# Shaping a nanobody against a thiamine pyrophosphate enzyme

The starting design is a 115-residue nanobody that rests all three CDR loops against a patch of helices and loops on its target, a thiamine pyrophosphate enzyme TPP-binding domain-containing protein from Burkholderiales.

Target sequence: MNLGHACAAIAAARKSLCPQAPLVATMSAQFVFDMLGEKERRIDSVPLMGGAAGLGLGIALAQPELPVIVVDGDASLLMELGGLVTVAHNKPRHFVHFVVHNSAQFNGLINLPTAGSEPTCDFGGMARAAGYDEVHRIDSIEALSAMLPTILSQQGTTFVDLVVAADPRRVGPEAPQPLLPELQFVRMRHAVRQLRSTLNG

Starting nanobody: QLQLVESGGGLVQAGGSMRLSCAASRNLDDYVNGWHRQAPGKQRELVAKILESYIDYADSVKGRFTISRDNTKNTVYLQMNSLKVEDTAVYYCAAENLETYKYYWGQGTQVTVSS

A model of the two together, with the target as the first chain:
């Protein structure tokens, strides 16, 4: 399953089933949602990895009637694994936590293997042990598309381990890098202000 | 290198229909495809985007325009119905690579809607 296609399926399902749901994205998913133009009610976790679930939880607790969708990375989850316990303990009414499981992290303009490499890491098992109500593992676009109506309608906490192929990142004229390091903080400030306005107004 | 070639533009009366085509030099499976337009003296604006089941339209064309993609023909389409004079623009096919983020443009095709 390709990361781009997985994010497109999530975005399409959100648009049709719960367009009011805030979307929190990590770095890799952020880039795909940018290409799609999926910007309504969206906020990205800033470069300090591990923040996506906590940010989503904060939104869910402030707006308990809204579903919240988090699209996290496997390396990002591992950097703040205790966030699973924090989410489960606070019992948000409708919290959907996707983790992009590609067994790599992008660092120094290359993909590096992560501790999530097979067979050593069962993210779904960790989420269940932390107290998530529903756990899924999905490794095909067909299965994802079939399950998304159920996943987005489930109450309580839902964790989804999304198994995708490692995304080859290249450097050079044929692979221009996004202008993200300086722009991420500016974008986050604007996104937070816009989301607050939308949710309070 | 990905090459995109638009066709199907021309002159049409208001209320009419037109179909634009965009032929790609290779398979589009790893691309987000779109149509943009630029009216005289205005900025280029998004019209529609497509990747698999994800489709998005500009508010100004929603319900009148339909984007589609035929991966077996490496072709992206824009069906334009109920055309208005304000739809007059150069229409550009676009593709953005999911892995490299590189953006590719066609050379554009003129659409002129007469009253």
């Amino acid at each position: 399953m390709n990361l781009g296609h997985a994010c497109a399926a999530i975005a399409a399902a959100r648009k049709s089933l719960c367009p009011q749901a805030p979307l929190v994205a990590t770095m890799s998913a952020q880039f795909v949602f940018d290409m799609l133009g999926e910007k309504e009610r969206r906020i990205d976790s800033v470069p300090l990895m591990g923040g996506a679930a906590g940010l989503g939880l904060g939104i869910a607790l402030a707006q308990p009637e809204l579903p919240v969708i988090v699209v996290d990375g496997d390396a990002s989850l591992l950097m703040e694994l205790g966030g699973l316990v924090t989410v489960a303990h606070n019992k948000p009414r409708h919290f959907v936590h996707f983790v992009v499981h590609n067994s790599a992290q992008f660092n120094g303009l290359i993909n590096l293997p992560t501790a999530g490499s097979e067979p050593t890491c069962d993210f779904g098992g960790m989420a269940r042990a932390a107290g998530y109500d529903e756990v899924h593992r999905i490794d095909s676009i067909e299965a994802l598309s079939a399950m998304l109506p159920t996943i987005l309608s489930q109450q309580g906490t839902t964790f989804v381990d999304l198994v995708v192929a490692a995304d080859p990142r290249r450097v050079g004229p044929e692979a221009p890098q996004p202008l993200l390091p300086e722009l991420q903080f500016v974008r986050m400030r604007h996104a937070v202000r816009q989301l607050r306005s939308t949710l309070n107004g | 290198q990905l090459q995109l070639v638009e066709s199907g533009g021309g002159l049409v009366q208001a209320g009419g229909s037109m179909r634009l085509s965009c032929a790609a030099s290779r398979n589009l499976d790893d691309y987000v495809n779109g149509w943009h337009r630029q009216a005289p003296g205005k900025q280029r604006e998004l019209v529609a985007k497509i990747l698999e089941s994800y489709i998005d339209y500009a508010d100004s064309v929603k319900g009148r325009f339909t984007i589609s993609r035929d991966n077996t023909k490496n072709t992206v389409y824009l069906q334009m119905n109920s055309l208005k004079v304000e739809d007059t623009a150069v229409y550009y096919c676009a593709a953005e690579n999911l892995e490299t983020y590189k953006y590719y443009w066609g050379q554009g095709t003129q659409v002129t809607v007469s009253s």

All structures and changes in binding here come from computation, not experiment. Numbering runs sequentially along each chain and follows no antibody scheme.

CDR1 touches target H5, M35 and L36. CDR2 lies along the target helix running through H5, A8, A12 and K15, and also reaches L36 and E38. CDR3 covers target G4, F31 and M35 and extends to the loop between D167 and P178. This design is the first current lead.

## D29→P/Y101→L

Problem: The backbone of binder D29 hydrogen-bonds to target H5, while Y101 lies against target F31, M35 and P178. What do proline and leucine do here?

Solution: Computed binding goes down, and the starting design stays. The variant cannot be placed reliably, so contacts do not show which substitution is responsible.

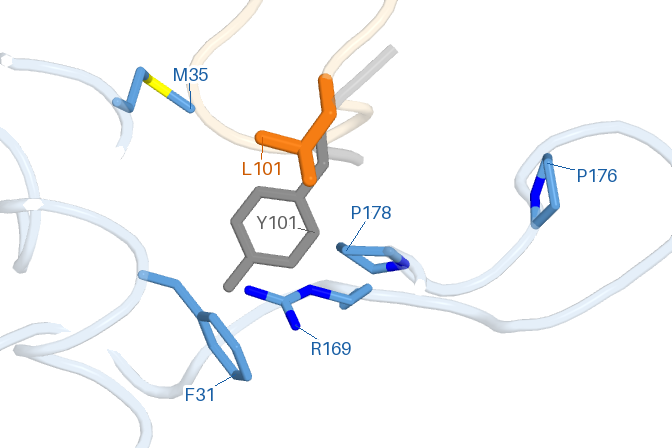
Y101→L near target F31, M35 and P178, with the old side chain gray, the new one orange and target residues blue. Each close-up shows one of several predicted models, with close polar atoms joined by dashes; a bond that most other predictions lack is treated as absent in the text.

## D56→R

Problem: In CDR2, D56 forms a salt bridge with target K15. What follows from reversing its charge?

Solution: The modelled interaction gets stronger, and the variant becomes the current lead. R56 rests against target G37, hydrogen-bonds to its backbone and forms a salt bridge with E40. Reaching this acidic loop probably outweighs having a positive charge near K15.

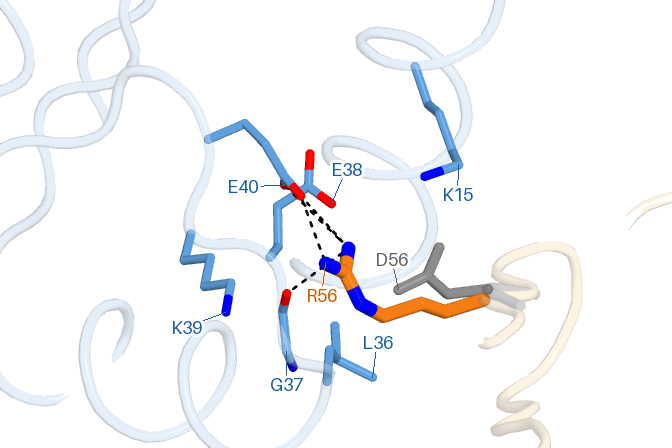
D56→R beside target K15, G37 and E40.

## R56→P

Problem: Binder R56 now engages target G37 and E40. How does proline compare?

Solution: It is predicted to be strongly deleterious, so arginine stays. No dependable pose emerges, but proline lacks arginine's reach and hydrogen-bond donors, and it may also distort the backbone.

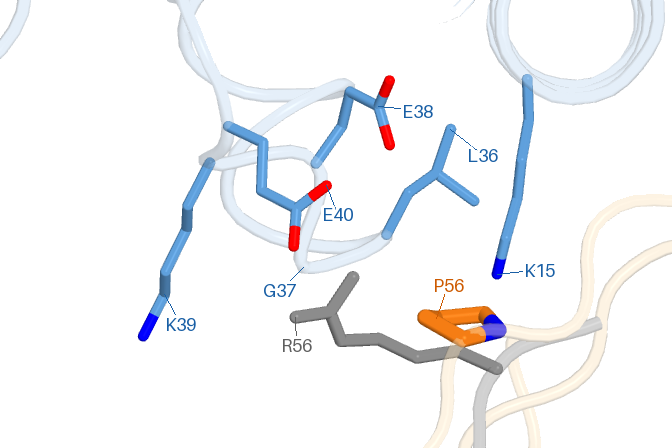
R56→P beside target G37, E38 and E40.

## E96→Q/E99→F

Problem: In CDR3, E96 touches target M35, and E99 touches target P168, next to D167. What happens when both lose their charge?

Solution: Computed binding rises sharply, and both substitutions carry forward. Q96 still meets M35, while F99 lies against D167 and P168. Elsewhere, binder D30 gains a hydrogen bond to target N2, and binder V32 loses contact with M35. Removing negative charge near an aspartate and a nonpolar methionine plausibly helps, as may setting a ring against proline, but neither substitution is tested alone.

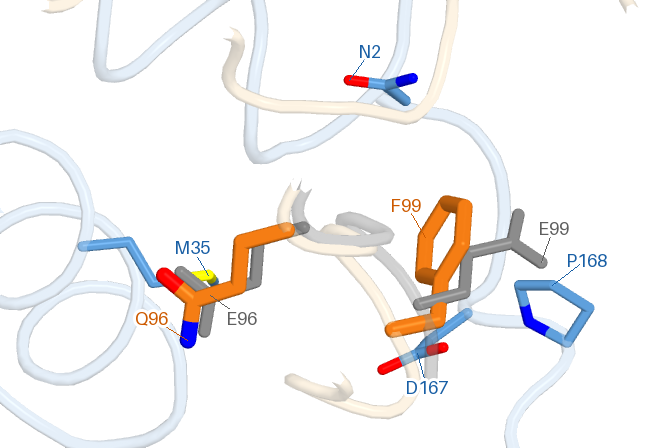
E96→Q/E99→F with target N2, M35, D167 and P168.

## F99→M

Problem: Binder F99 covers target D167 and P168. How does a flexible methionine fare there?

Solution: The substitution is expected to reduce affinity, and F99 remains. M99 keeps the P168 contact but loses D167, suggesting that a broad ring covers this loop better than a narrow chain.

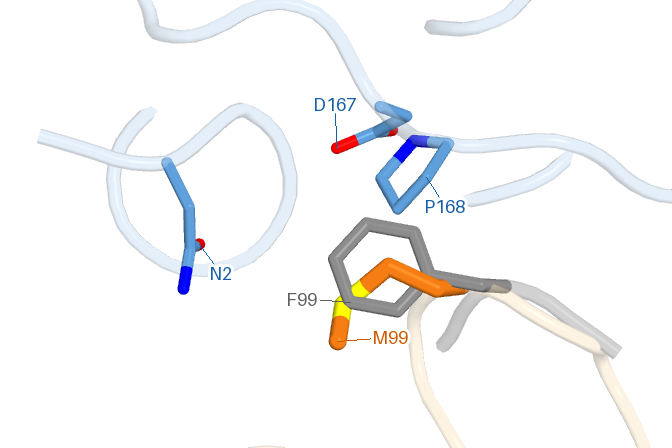
F99→M near target D167 and P168.

## D29→I/S53→F

Problem: Binder D29 bonds through its backbone to target H5, and S53 only grazes target A8, A9 and A12. What if both become hydrophobic?

Solution: The modelled interaction gets much weaker, and the pair is dropped. I29 keeps the backbone bond and adds packing against H5. F53 merely brushes target A12, I141 and S145, while binder R56 loses a salt bridge that it makes to target E38 in the current lead. The ring may shift CDR2, though these modest contact changes do not fully explain the result.

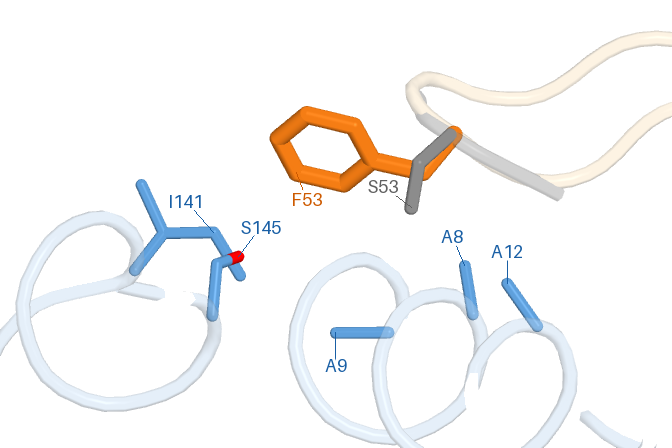
S53→F among target A8, A12, I141 and S145.

## Y54→M/Q96→I

Problem: In CDR2, Y54 sits against target A8, A11, A12, L36 and E38 and hydrogen-bonds to E38. Binder Q96 touches target M35. What is the effect of methionine and isoleucine?

Solution: Computed binding falls steeply, leaving the current lead in place. The variant has no trustworthy pose. Losing tyrosine's ring and hydroxyl is a plausible cause, although I96 may contribute.

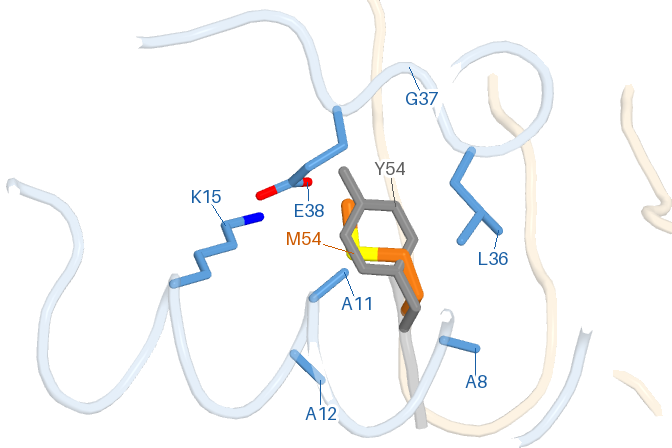
Y54→M with target A8, A11, A12, L36 and E38.

## Y54→P/R56→N

Problem: Binder Y54 spans the target's alanine-rich helix and L36, while R56 meets target G37, E38 and E40. How do proline and asparagine serve?

Solution: Together they are expected to reduce affinity greatly, and neither is kept. With no reliable placement, the reason is a guess: both side chains are shorter, the positive charge is gone, and proline may bend CDR2.

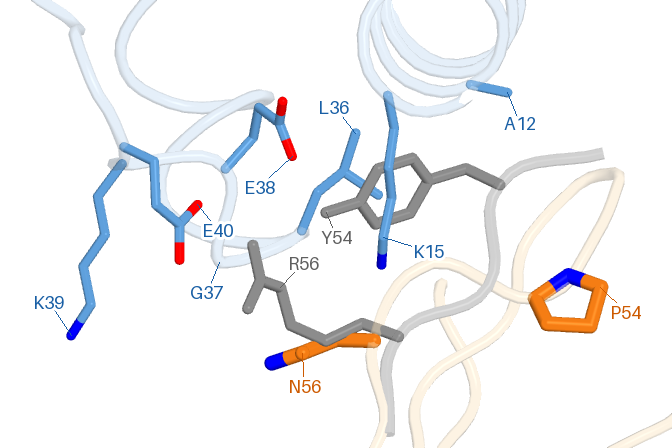
Y54→P/R56→N laid onto the earlier design's pose, near target A12, L36, E38 and E40.

## D30→H/Q96→I

Problem: Binder D30 hydrogen-bonds to target N2, and Q96 lies against target M35. What comes of histidine and isoleucine?

Solution: The pair is predicted to be highly deleterious and is discarded. Its binding geometry is uncertain. Histidine might disrupt the N2 bond, or branched isoleucine might crowd the base of CDR3.

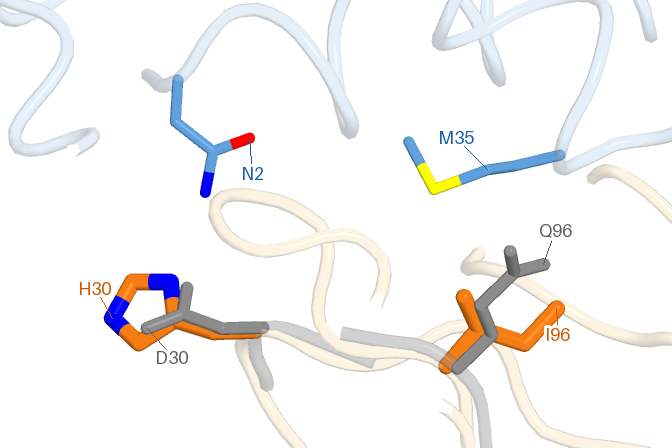
D30→H/Q96→I with target N2 and M35.

## L98→G

Problem: In the current lead, L98 of CDR3 rests on target G4. What happens when its side chain is removed?

Solution: The modelled interaction weakens greatly, so L98 is retained. No clear pose is found. Target glycine leaves a space that leucine probably fills, and a glycine in the binder may also loosen CDR3.

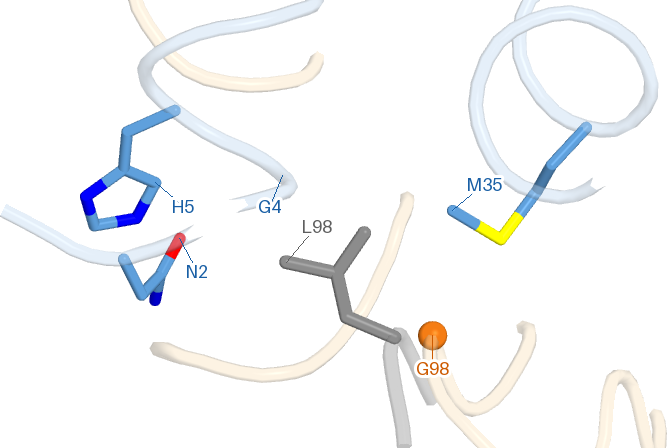
L98→G near target G4, H5 and M35.

## D29→Y/Y101→V

Problem: Binder D29 bonds to target H5. Y101 contacts target F31, M35 and P178 and, in the current lead, hydrogen-bonds to R169. How do tyrosine at 29 and valine at 101 compare?

Solution: Computed binding drops a long way, and the current lead holds. The variant cannot be positioned with confidence. Valine may be too short to reach F31 and M35, but its effect cannot be separated from that of Y29.

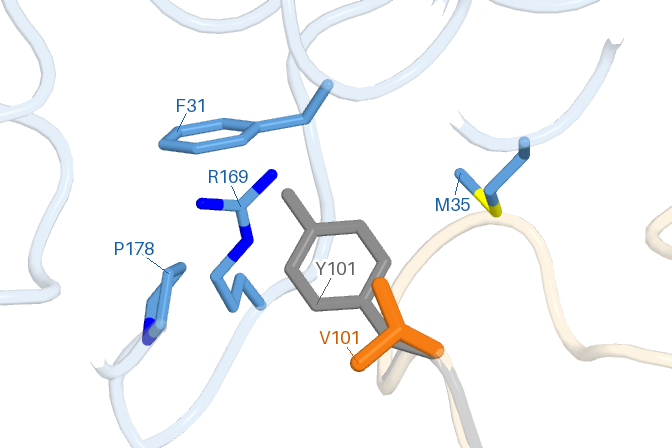
Y101→V laid onto the earlier design's pose, near target F31, M35, R169 and P178.

## N97→K/Y104→K

Problem: In CDR3, N97 only skims target M35, and Y104 makes no lasting target contact. What do lysines do at these positions?

Solution: They are expected to reduce affinity and are not adopted. Neither gains a contact, yet their neighbors move. Binder F99 leaves target D167 and P168 for target L3 and V32, binder T100 loses target A175, and binder L98 gains target M35. Residues with little direct contact may still set the shape of a loop.

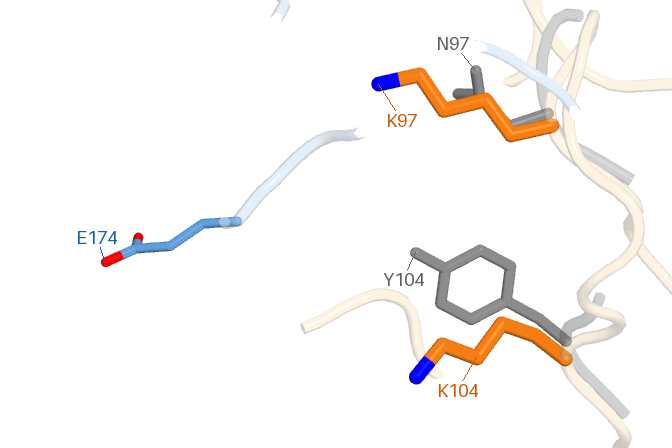
N97→K/Y104→K with target E174.

## Y54→M/Q96→M

Problem: Binder Y54 contacts target A8, A11, A12, L36 and E38, and Q96 contacts target M35. What if both become unbranched methionine?

Solution: The modelled interaction is far weaker, and both original residues stay. No credible pose results. Y54→M has now fared poorly with different partners at 96, which casts suspicion on the loss of tyrosine, although both variants also remove Q96.

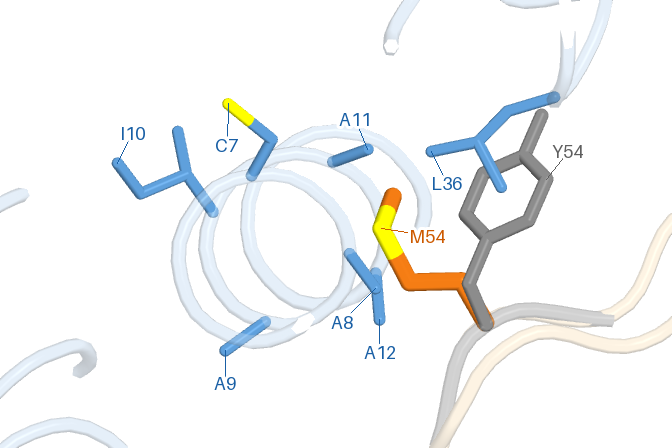
Y54→M laid onto the earlier design's pose, near target A8, A11, A12 and L36.

## D29→E

Problem: Binder D29 hydrogen-bonds through its backbone to target H5. Does a longer acidic side chain change anything?

Solution: The substitution is predicted to be neutral, and the current lead keeps D29. E29 makes the same bond, as is reasonable for a contact formed by the main chain.

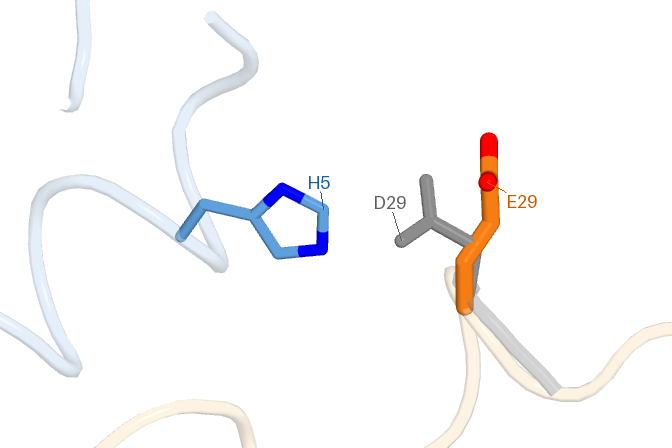
D29→E beside target H5.

## D29→R/Y101→R

Problem: Binder D29 bonds to target H5, while Y101 meets target F31, M35, R169 and P178. What does arginine do at both sites?

Solution: Computed binding goes up, making this variant the current lead. R29 keeps the backbone bond and also leans against H5. R101 retains F31 and M35 but gives up R169 and P178 and approaches the like charge of target R170. Binder I55 loses its backbone bond to target K15. Arginine's long stem may supply packing at both sites, though the contacts do not reveal which substitution drives the gain.

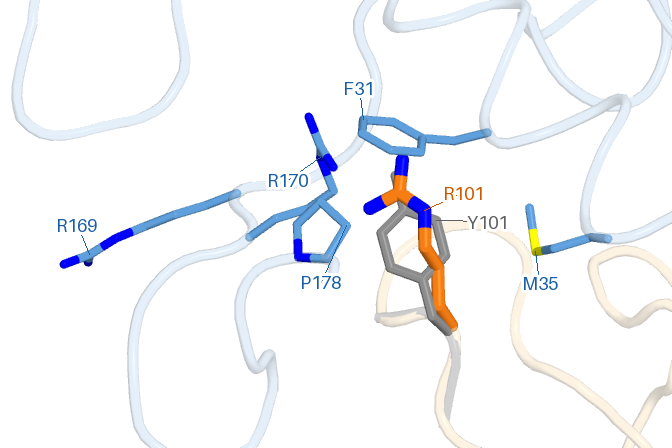
Y101→R with target F31, M35, R169, R170 and P178.

## I55→E/R56→K

Problem: Binder I55 lightly touches target K15. R56, also near K15, bonds to target G37 and forms salt bridges with E38 and E40. How do glutamate and lysine compare?

Solution: Computed binding is about the same, so the current lead is unchanged. E55 restores the backbone bond to K15. K56 keeps the G37 contacts but has neither the salt bridges nor the close approach to K15, and binder R101 no longer sits close to target R170. These gains and losses may cancel.

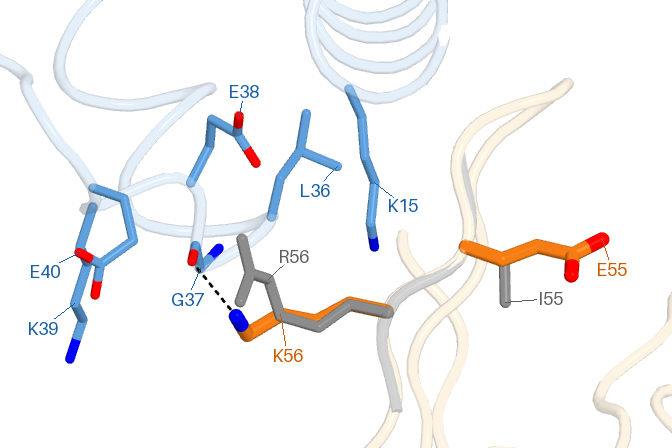
I55→E/R56→K beside target K15, G37, E38 and E40.

## L51→V/L98→Y

Problem: Binder L51 nestles against target A8 and L36, and L98 against target G4. What happens when the first shrinks and the second grows?

Solution: A large loss of affinity is expected, and both leucines stay. V51 keeps the same partners, and Y98 adds target H5. Binder I55 regains its bond to target K15, while binder V32 loses target L36. The contacts explain little of so large a drop, though the altered sizes may spoil a close fit.

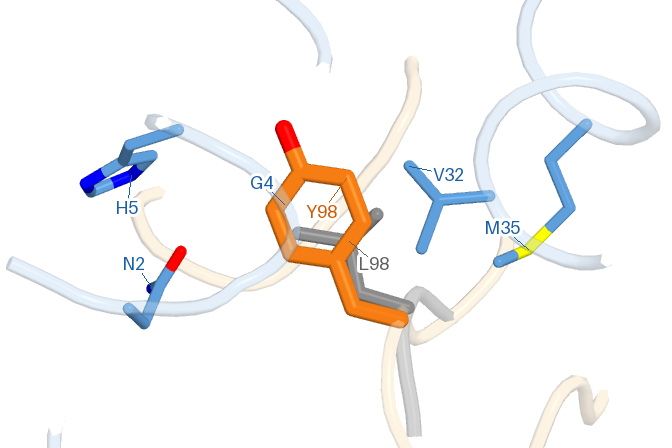
L98→Y near target G4, H5, V32 and M35.

## S53→F/Y54→I

Problem: Binder S53 brushes target A8, A9 and A12, while Y54 spans that helix, L36 and E38. What results from phenylalanine at 53 and isoleucine at 54?

Solution: The combination is predicted to be severely deleterious and is set aside. It yields no dependable pose. Isoleucine cannot reproduce tyrosine's bond to E38, and phenylalanine may be too bulky beside the helix.

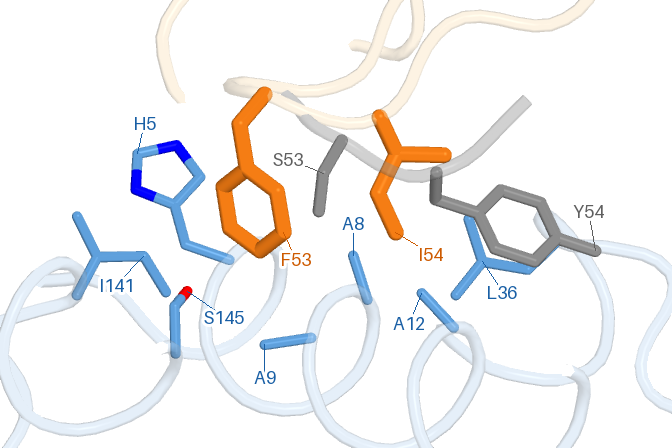
S53→F/Y54→I with target A8, A9, A12 and L36.

## The final design and what the target favors

The best design overall is D29→R/D56→R/E96→Q/E99→F/Y101→R. Its computed binding is far stronger than that of the starting design, and its interface is predicted with confidence.

Final sequence: QLQLVESGGGLVQAGGSMRLSCAASRNLRDYVNGWHRQAPGKQRELVAKILESYIRYADSVKGRFTISRDNTKNTVYLQMNSLKVEDTAVYYCAAQNLFTRKYYWGQGTQVTVSS

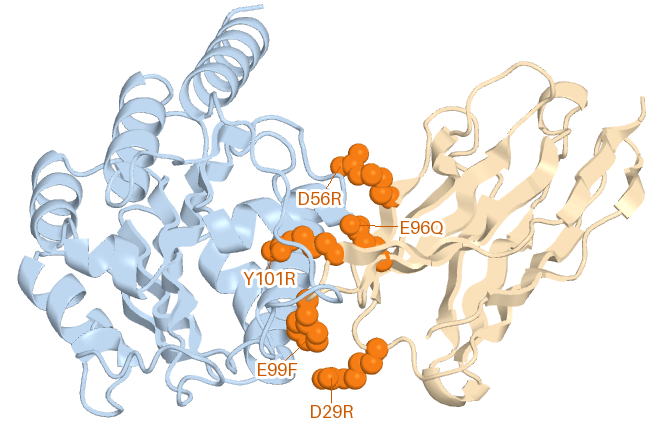
The whole final complex, with the target pale blue, the binder pale orange and side chains that differ from the start as orange spheres.

The clearest preferences come from single substitutions. At binder position 56, the predictions favor a long, positive side chain that reaches target G37 and its acidic neighbors: arginine, or lysine when paired with E55. They favor leucine over glycine at 98, against target G4, and phenylalanine over methionine at 99, against target D167 and P168.

Paired substitutions give less certain guidance. The predictions favor keeping binder Y54 and L51 over target A8 and L36, and D30 near target N2. They also favor neutral glutamine at 96 and a side chain at 101 long enough to reach target F31 and M35. Position 29 bonds to target H5 through its backbone and accepts glutamate, or arginine in company with R101.

The predictions argue against proline at the interface positions where it is tried, a bulky ring at 53, shorter aliphatic residues at 101, and the combination of V51 with Y98. They also disfavor lysines at 97 and 104 together, which appear to rearrange CDR3 while scarcely meeting the target themselves.